# Fitting a helical minibinder to plant hemoglobin HB2

A histidine sits amid the nonpolar side chains of this site, offering a hydrogen bond on a surface rich in leucine, valine, methionine and phenylalanine. It belongs to the target, anaerobic nitrite reductase HB2 from flowering plants (Mesangiospermae).

Target sequence: MGFTDKQEALVRDSWEFMKQDIPQLSLRFFSLILEIAPVAKNMFSFLKDSDELPENNPKLRAHAVKVFKMTCESAIQLREKGEVVVGETTLKYLGSIHLQKRVADPHFEVVKEALLRTVKEATGNKWKDEMKEAWSEAYDQLASAIKAEMHAEAAA

The binder is an 86-residue miniprotein with two helices.

Starting binder sequence: SQEEKTRELLRMIAILLNMFLVLIEMYEMAEELREMIRQAEDPEEREELEEALEELEEEIEEMEEIFDEAFEEYEALFNAFARESQ

Computed backbone of the complex, before any changes:
């Protein structure tokens, strides 16, 4: 079952509307990730109220803007898979990840939930089952394509 | 080709998402260290914690530079992809 013309129009039209408020929506997206993610819920119990909490960090907030735009735009425009060609740029970044933690499927679901709740808040009365399904399908296709590419890379 | 750009974009998206989540964890760890330093009463313990925080802050700076560079490359590829798709 593919992505219908109606679903594509719903996502594209709502994204065009949402682009007018990307800074605010990106911060909502970031806040929702922190609320949903197990890491954020496991913040150390000995931390007292701090003005330097991660949600207030200006660099993380700037990254959230970039990640929110990337996720939305790629979900809208990247739907086809192709043959694997490893670029020199991709290889250099893979070697620099210090925590050695793989991107896990649960992390994609955190991003999905945060994304859908952000779009719901942004679209208000326009948020209906049809729009929810359109955005969910767009994200699911993106996440599936990413997972397939990462699995093909590991098998090679 | 368009397929080639799509695959490279997908890999870069995965990397950038992972780095963003890792950076969140690193900043949370840095804040924990700062609180531990504020509460430390033993000067040797405080100095050890301060050294750990400095090391972590250096790692954060490195990850920030890598993220920014990777995002610029992602943006260039995505814009090229979007032009060819229209």
């Amino acid at each position: 079952m593919g992505f219908t013309d109606k679903q594509e129009a719903l996502v594209r039209d709502s994204w065009e509307f949402m682009k007018q408020d990307i800074p605010q929506l990106s911060l909502r997206f970031f806040s929702l990730i922190l609320e949903i993610a197990p890491v954020a819920k496991n913040m150390f119990s000995f931390l007292k109220d701090s003005d330097e909490l991660p949600e207030n960090n200006p660099k993380l907030r700037a990254h959230a803007v970039k990640v929110f735009k990337m996720t939305c735009e790629s979900a809208i425009q990247l739907r086809e898979k192709g043959e694997v060609v490893v670029g020199e740029t991709t290889l250099k970044y893979l070697g620099s990840i210090h925590l050695q933690k793989r991107v896990a499927d649960p992390h994609f679901e955190v991003v999905k939930e945060a994304l859908l709740r952000t779009v719901k808040e942004a679209t208000g009365n326009k948020w209906k089952d049809e729009m929810k399904e359109a955005w969910s399908e767009a994200y699911d296709q993106l996440a599936s394509a990413i997972k397939a590419e990462m699995h093909a890379e590991a098998a090679a | 080709s368009q397929e080639e750009k799509t695959r490279e974009l997908l890999r870069m998206i995965a990397i950038l998402l992972n780095m963003f989540l890792v950076l969140i964890e690193m900043y949370e760890m840095a804040e924990e260290l700062r609180e531990m330093i504020r509460q430390a009463e033993d000067p040797e313990e405080r100095e050890e914690l301060e050294e750990a925080l400095e090391e972590l802050e250096e790692e954060i700076e490195e990850m920030e530079e890598i993220f920014d560079e990777a995002f610029e490359e992602y943006e260039a590829l995505f814009n090229a992809f979007a032009r060819e798709s229209q």

The histidine is target H63, and in the starting complex binder residues F20, E64 and F67 gather around it. Every structure and every effect described here is computed, and none is measured. Each candidate is made from the best design so far, called the incumbent, and compared with it.

## 1. L21N and F71A

Binder L21, in the first helix, rests against target H107, while F71, in the second, lies against target K66. With asparagine and alanine in their places, binding would probably be severely compromised. The candidate cannot be placed on the target with any confidence. Both substitutions remove hydrophobic surface, a plausible cause, but their shares cannot be separated. Neither is kept.

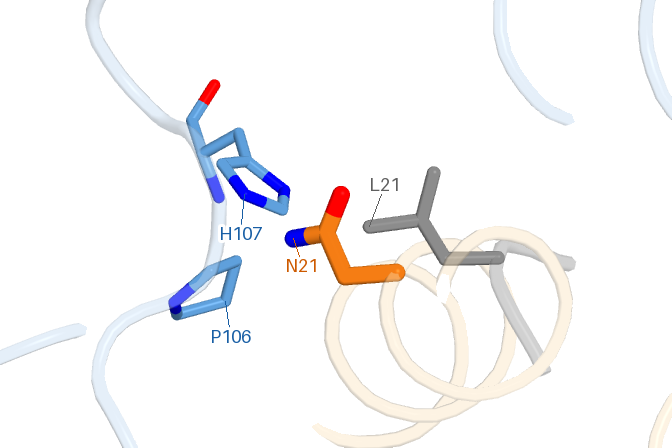
L21N near target P106 and H107, with the old side chain in gray, the new one in orange and target residues in blue. Throughout, dashed lines are the polar contacts of just the one model drawn; the discussion ignores those that don't recur across predictions.

## 2. E32R and E44G

Binder E32, in the first helix, grazes target F46, and E44, in the second, has no lasting partner on the target. These substitutions reverse one charge and remove another, and predicted affinity holds steady. R32 settles against target M43, while G44 stays clear. Both positions appear peripheral, and the incumbent stands.

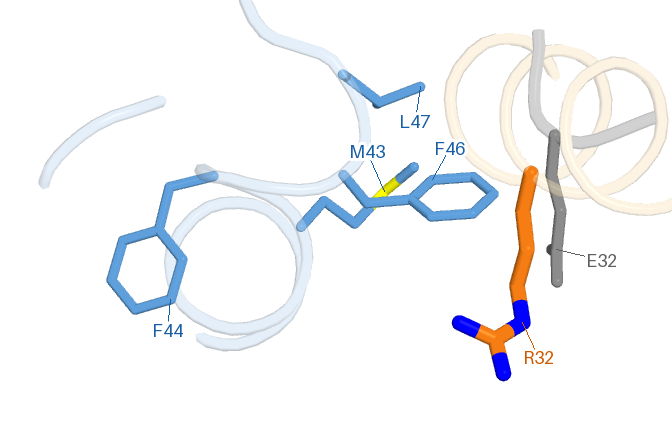
E32R beside target M43, F44, F46 and L47.

## 3. T6R

T6, near the start of the binder's first helix, makes no consistent contact with the target. The T6R variant shows better predicted binding. Arginine donates hydrogen bonds to the backbone of target L78 and E80 and leans on K81. Its length probably brings loop carbonyls within a reach that threonine lacks. Binder M12, E69 and A70 give up contacts around target K92 and Y93, yet the balance is favorable and R6 is carried forward.

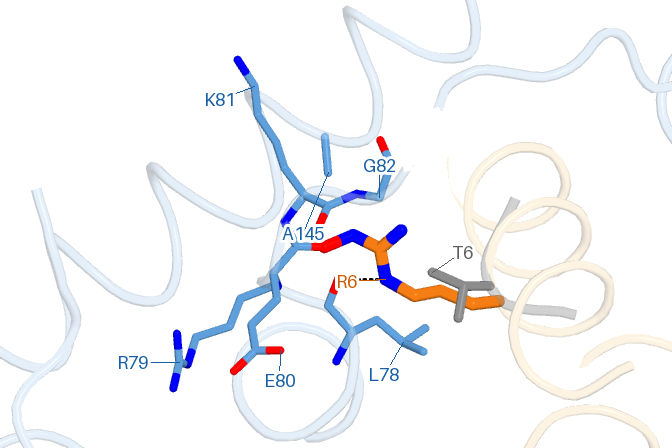
T6R beside the target loop from L78 to G82.

## 4. E25W

In the incumbent, E25 of the binder's first helix forms a salt bridge with target R102. Following its replacement by tryptophan, the binder is expected to hold the target less tightly. The indole only skims target V39 and R102, although binder E32 picks up target F44. A charge pair seems to have been traded for a ring that finds little to cover, so E25 stays.

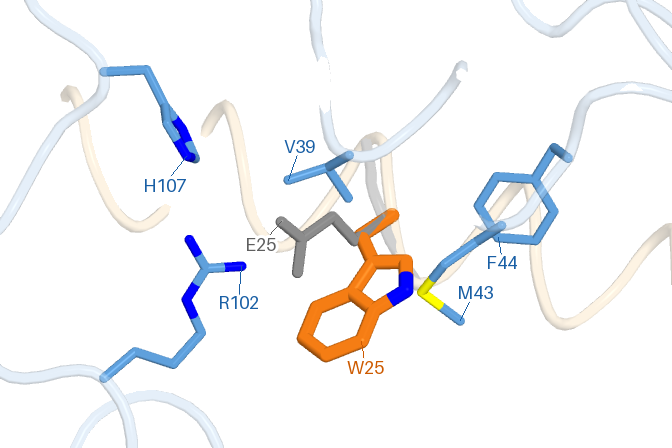
E25W with target V39, M43, F44, R102 and H107.

## 5. L21F

Binder L21, which touches target H107, now becomes phenylalanine. The candidate is flagged as probably tighter than the incumbent. The ring keeps H107 and also reaches target I33, V110 and V111, suggesting a hydrophobic pocket that leucine only partly fills. Farther along the helix, binder R7 gains target E83 and V84, and R11 hydrogen-bonds to the backbone of target V85. F21 joins R6 in the incumbent.

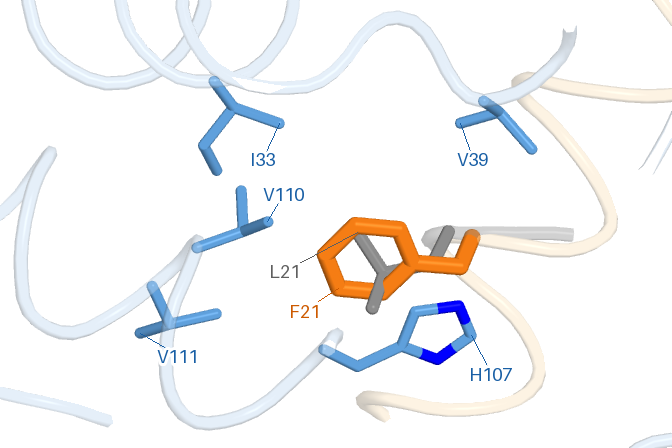
L21F among target I33, V39, H107, V110 and V111.

## 6. E28Q

Binder E28, in the first helix, lies against target P54. If it were changed to glutamine, its neutral counterpart, binding would probably be unaffected. Q28 adds target A40 and F44 to P54, while binder N18 loses a hydrogen bond to the backbone of target K101 and binder E73 leaves target Y93. The charge looks dispensable, but the substitution is not adopted.

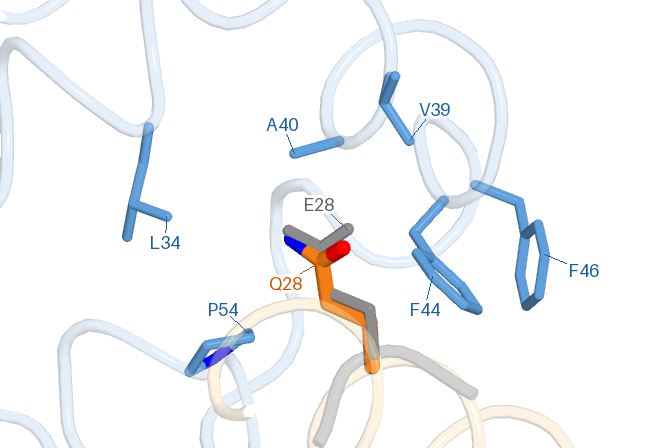
E28Q near target A40, F44 and P54.

## 7. E35R

E35, late in the binder's first helix, just brushes target L47. Arginine reverses its charge, and computed affinity stays about level. R35 rests on target F46 and binder E28 gains target M43, but binder R6 and R11 loosen their hold on target E80 and V85, respectively. This edge of the interface seems to accept either charge, and the incumbent is unchanged.

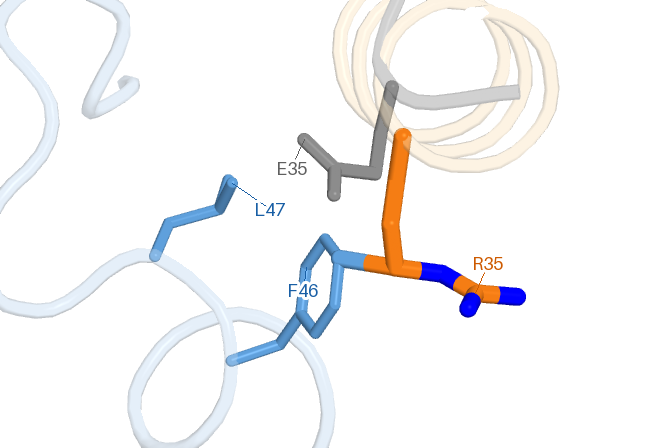
E35R next to target F46 and L47.

## 8. I66L

Binder I66, in the second helix, contacts target Y93 and I97. The variant carrying its isomer, leucine, shows essentially unchanged predicted binding. L66 no longer engages the target, and binder R7 withdraws from target E83 and V84. That these losses are tolerated suggests that neither patch bears much load. I66 remains.

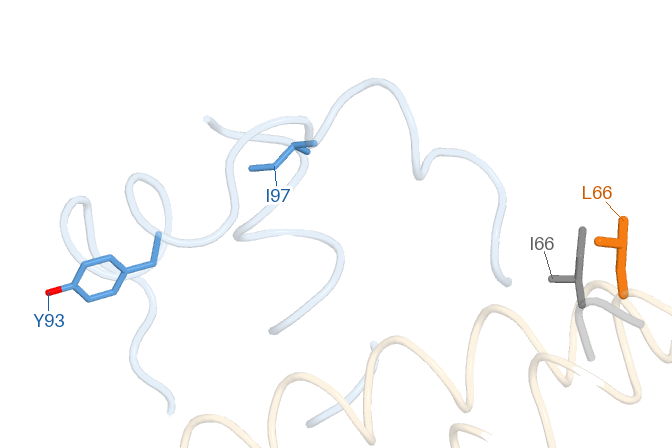
I66L with target Y93 and I97.

## 9. E25K

In the present incumbent, binder E25 makes only glancing contact with target K101. Following a switch to lysine, the binder is predicted to bind less tightly. K25 lies against target V39, and binder R7 and R11 lose backbone hydrogen bonds to target E83 and V85. Since tryptophan also fares worse here, the acid may be valuable near the positive K101 and R102 even without a persistent salt bridge. E25 is retained.

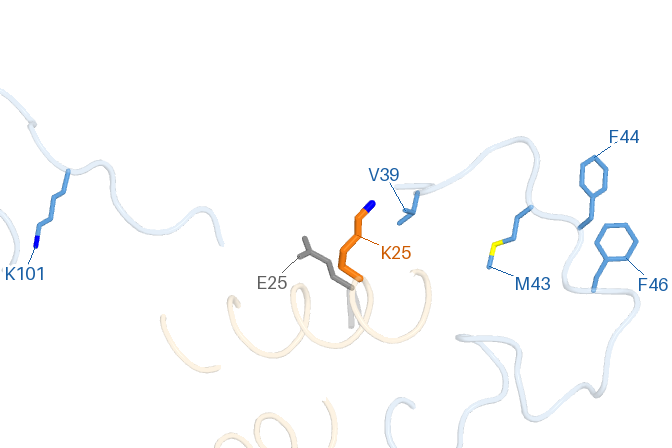
E25K with target V39, M43, F44, F46 and K101.

## 10. F67Y and Y74P

Both residues belong to the binder's second helix, where F67 covers target H63, K66 and V67, and Y74 meets target M70. With tyrosine at 67 and proline at 74, the candidate is probably far looser than the incumbent. No reliable bound arrangement emerges. Proline disrupts helical hydrogen bonding, and the added hydroxyl may crowd a snug site, so either could be responsible. Both are discarded.

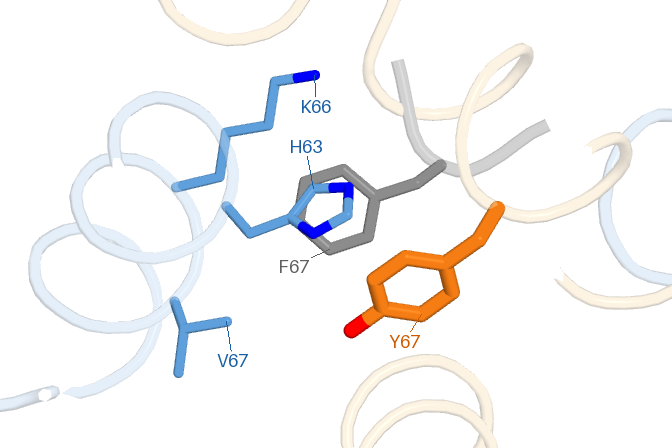
F67Y against target H63, K66 and V67.

## 11. F81Y

F81, near the end of the binder's second helix, touches target Q77 and L78. If it became tyrosine, binding would probably be much the same. Y81 keeps only L78. Elsewhere, binder L10 gains target L78 and E28 gains target M43, while N18 loses its bond to the target K101 backbone. The hydroxyl appears tolerated but finds no partner, and F81 stays.

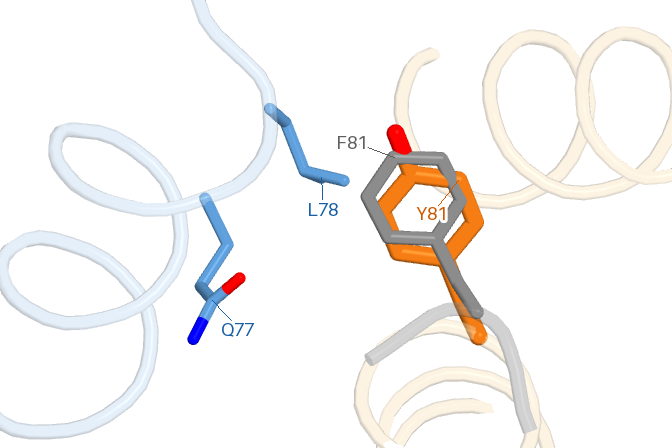
F81Y beside target Q77 and L78.

## 12. F21K and L23Q

In the binder's first helix, F21 occupies the pocket of target I33, H107, V110 and V111, and L23 lightly touches target L60 and H63. Lysine and glutamine make both positions polar, and predicted affinity falls. K21 hydrogen-bonds to H107 but abandons the nonpolar residues, while Q23 meets L60 and hydrogen-bonds to H63. The new bonds probably fail to repay the lost hydrophobic burial, though neither substitution is isolated here. The pair is dropped.

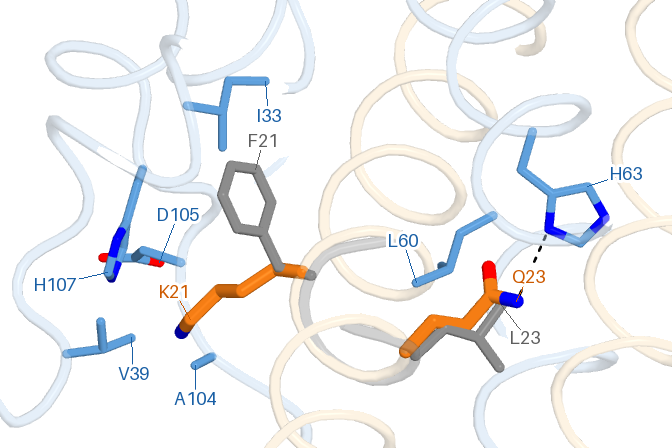
F21K and L23Q with target I33, L60, H63 and H107.

## 13. Y74I

Binder Y74 lies against target M70, and isoleucine replaces it with a smaller, branched side chain. The Y74I variant shows much poorer predicted binding. I74 still touches M70, so the local contacts do not explain the drop. Farther off, binder R6 loses target E80 and K81, and binder R11 pairs with target E153. A broad ring at 74 may help seat the whole binder, and tyrosine stays.

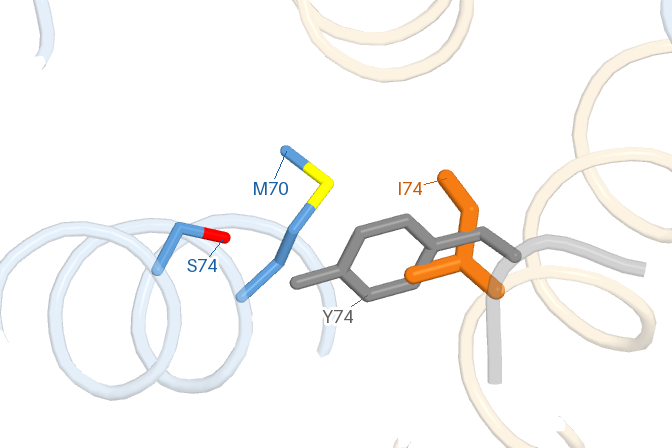
Y74I facing target M70 and S74.

## 14. E64D

E64, in the binder's second helix, forms a salt bridge with target K59 in the incumbent. Once it is shortened to aspartate, the binder is expected to bind more tightly. D64 still touches K59, without the salt bridge, and hydrogen-bonds to target H63; binder R7 releases target E83 and V84. The shorter side chain may hold its carboxylate more steadily at the histidine. This is tentative, since glutamate makes that bond too in the starting complex. D64 is carried forward.

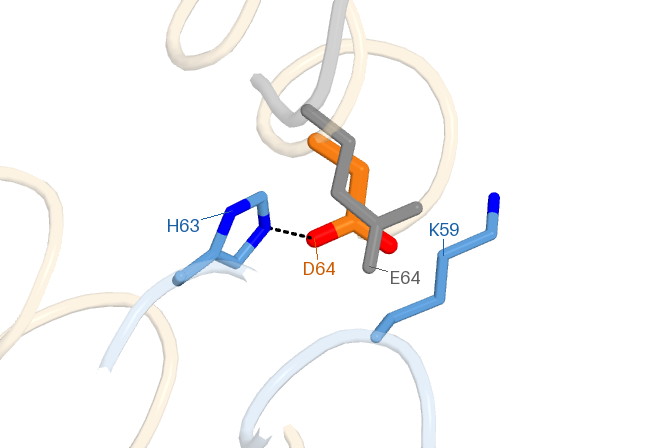
E64D with target K59 and H63.

## 15. M29R and Y74W

Binder M29, in the first helix, has no regular contact with the target, while Y74 rests on target M70. With arginine at 29 and tryptophan at 74, the candidate is probably tighter than the incumbent. R29 stays off the target and W74 keeps M70, so the contacts give no clear explanation. A larger ring over methionine would fit the poor showing of isoleucine, but R29 could contribute indirectly. Both enter the incumbent.

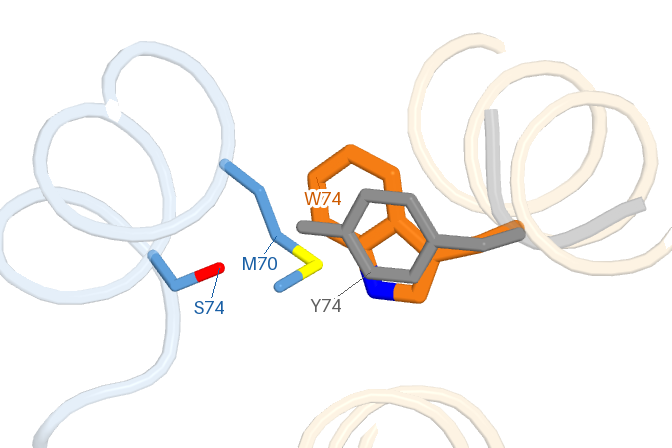
Y74W facing target M70 and S74.

## 16. F21T

Binder F21 still spans target I33, H107, V110 and V111. If threonine took its place, binding would probably be greatly weakened. T21 scarcely reaches H107 and misses the others, and binder E28 loses target A40. With no second substitution involved, this is good evidence that the pocket favors a large hydrophobic occupant. F21 is kept.

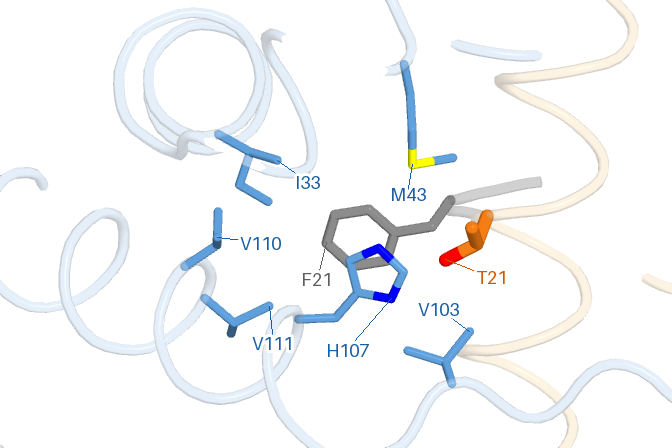
F21T among target I33, H107, V110 and V111.

## 17. E8L and F21K

Binder E8, early in the first helix, hydrogen-bonds to target T90, and F21 fills its pocket beside target H107. The binder receives leucine at 8 and lysine at 21, and its predicted affinity falls steeply. L8 touches target T89 and T90 but cannot make the side-chain bond, and K21 again engages only H107. Binder I24, R38 and D64 also lose contacts with target L34, E52 and H63, respectively. The vacated pocket is a likely cause, though E8L may add to the cost. Neither is adopted.

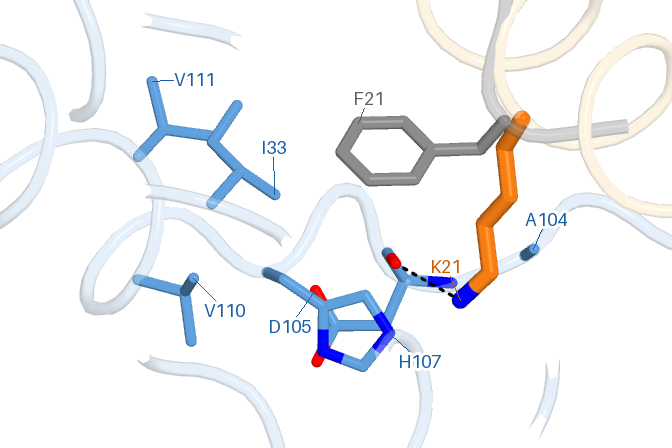
F21K with target I33, H107, V110 and V111.

## 18. E28V and A70G

Binder E28 touches target A40 and P54 from the first helix, and A70 touches target Y93 from the second. The variant with valine at 28 and glycine at 70 shows no clear change in predicted binding. V28 moves to target M43, G70 loses Y93, and binder L17 trades target M70 for V111. Both positions seem permissive, although opposing effects could cancel. The incumbent stands.

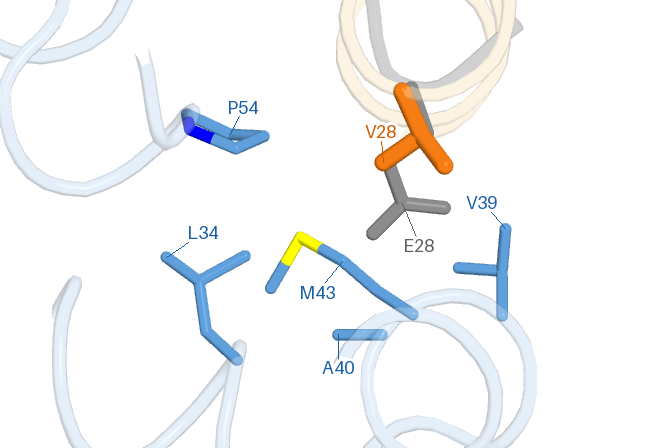
E28V near target A40, M43 and P54.

## The resulting design

The best design overall is candidate 15, which carries T6R, L21F, M29R, E64D and Y74W. Its interface is modelled with confidence, and its predicted binding is far better than that of the starting binder.

Final binder sequence: SQEEKRRELLRMIAILLNMFFVLIEMYERAEELREMIRQAEDPEEREELEEALEELEEEIEEMDEIFDEAFEEWEALFNAFARESQ

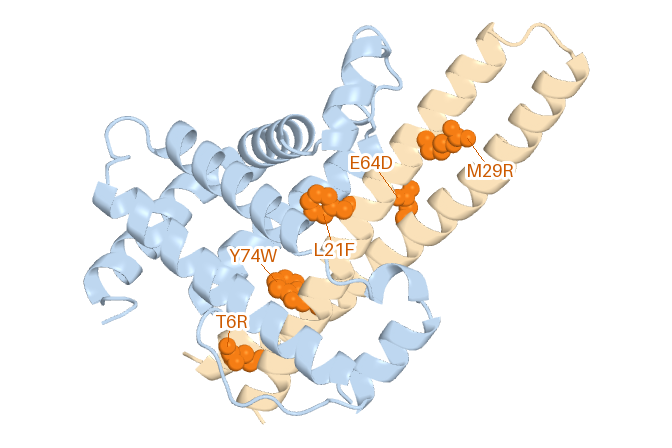
The whole final complex, with the target in pale blue, the binder in pale orange and side chains that differ from the start as orange spheres.

## What the target asks of a binder

The predictions favor a hydrophobic core, most clearly a large ring at binder position 21, where phenylalanine fills the pocket of target I33, H107, V110 and V111. Position 74 appears to need an aromatic side chain over target M70, though the advantage of tryptophan over tyrosine is not separated from M29R. Binder L10, I13, L16, L17, F20 and I24 supply further nonpolar contacts but are never varied. F67 and F71, beside target K66, are changed only in pairs with other substitutions.

Around that core, the predictions favor well-placed polar groups: arginine at binder position 6 for the backbone of target L78 and E80, aspartate at 64 for target H63, and glutamate at 25 near target K101 and R102. Binder positions 28, 32, 35, 44, 66, 70 and 81 accept the substitutions tried with little predicted effect.

The computed results argue against small or polar residues at 21, tryptophan or lysine at 25, and isoleucine at 74, while helix chemistry also cautions against proline at 74. Above all, they favor keeping the pocket beside target H107 filled over trading that burial for a hydrogen bond.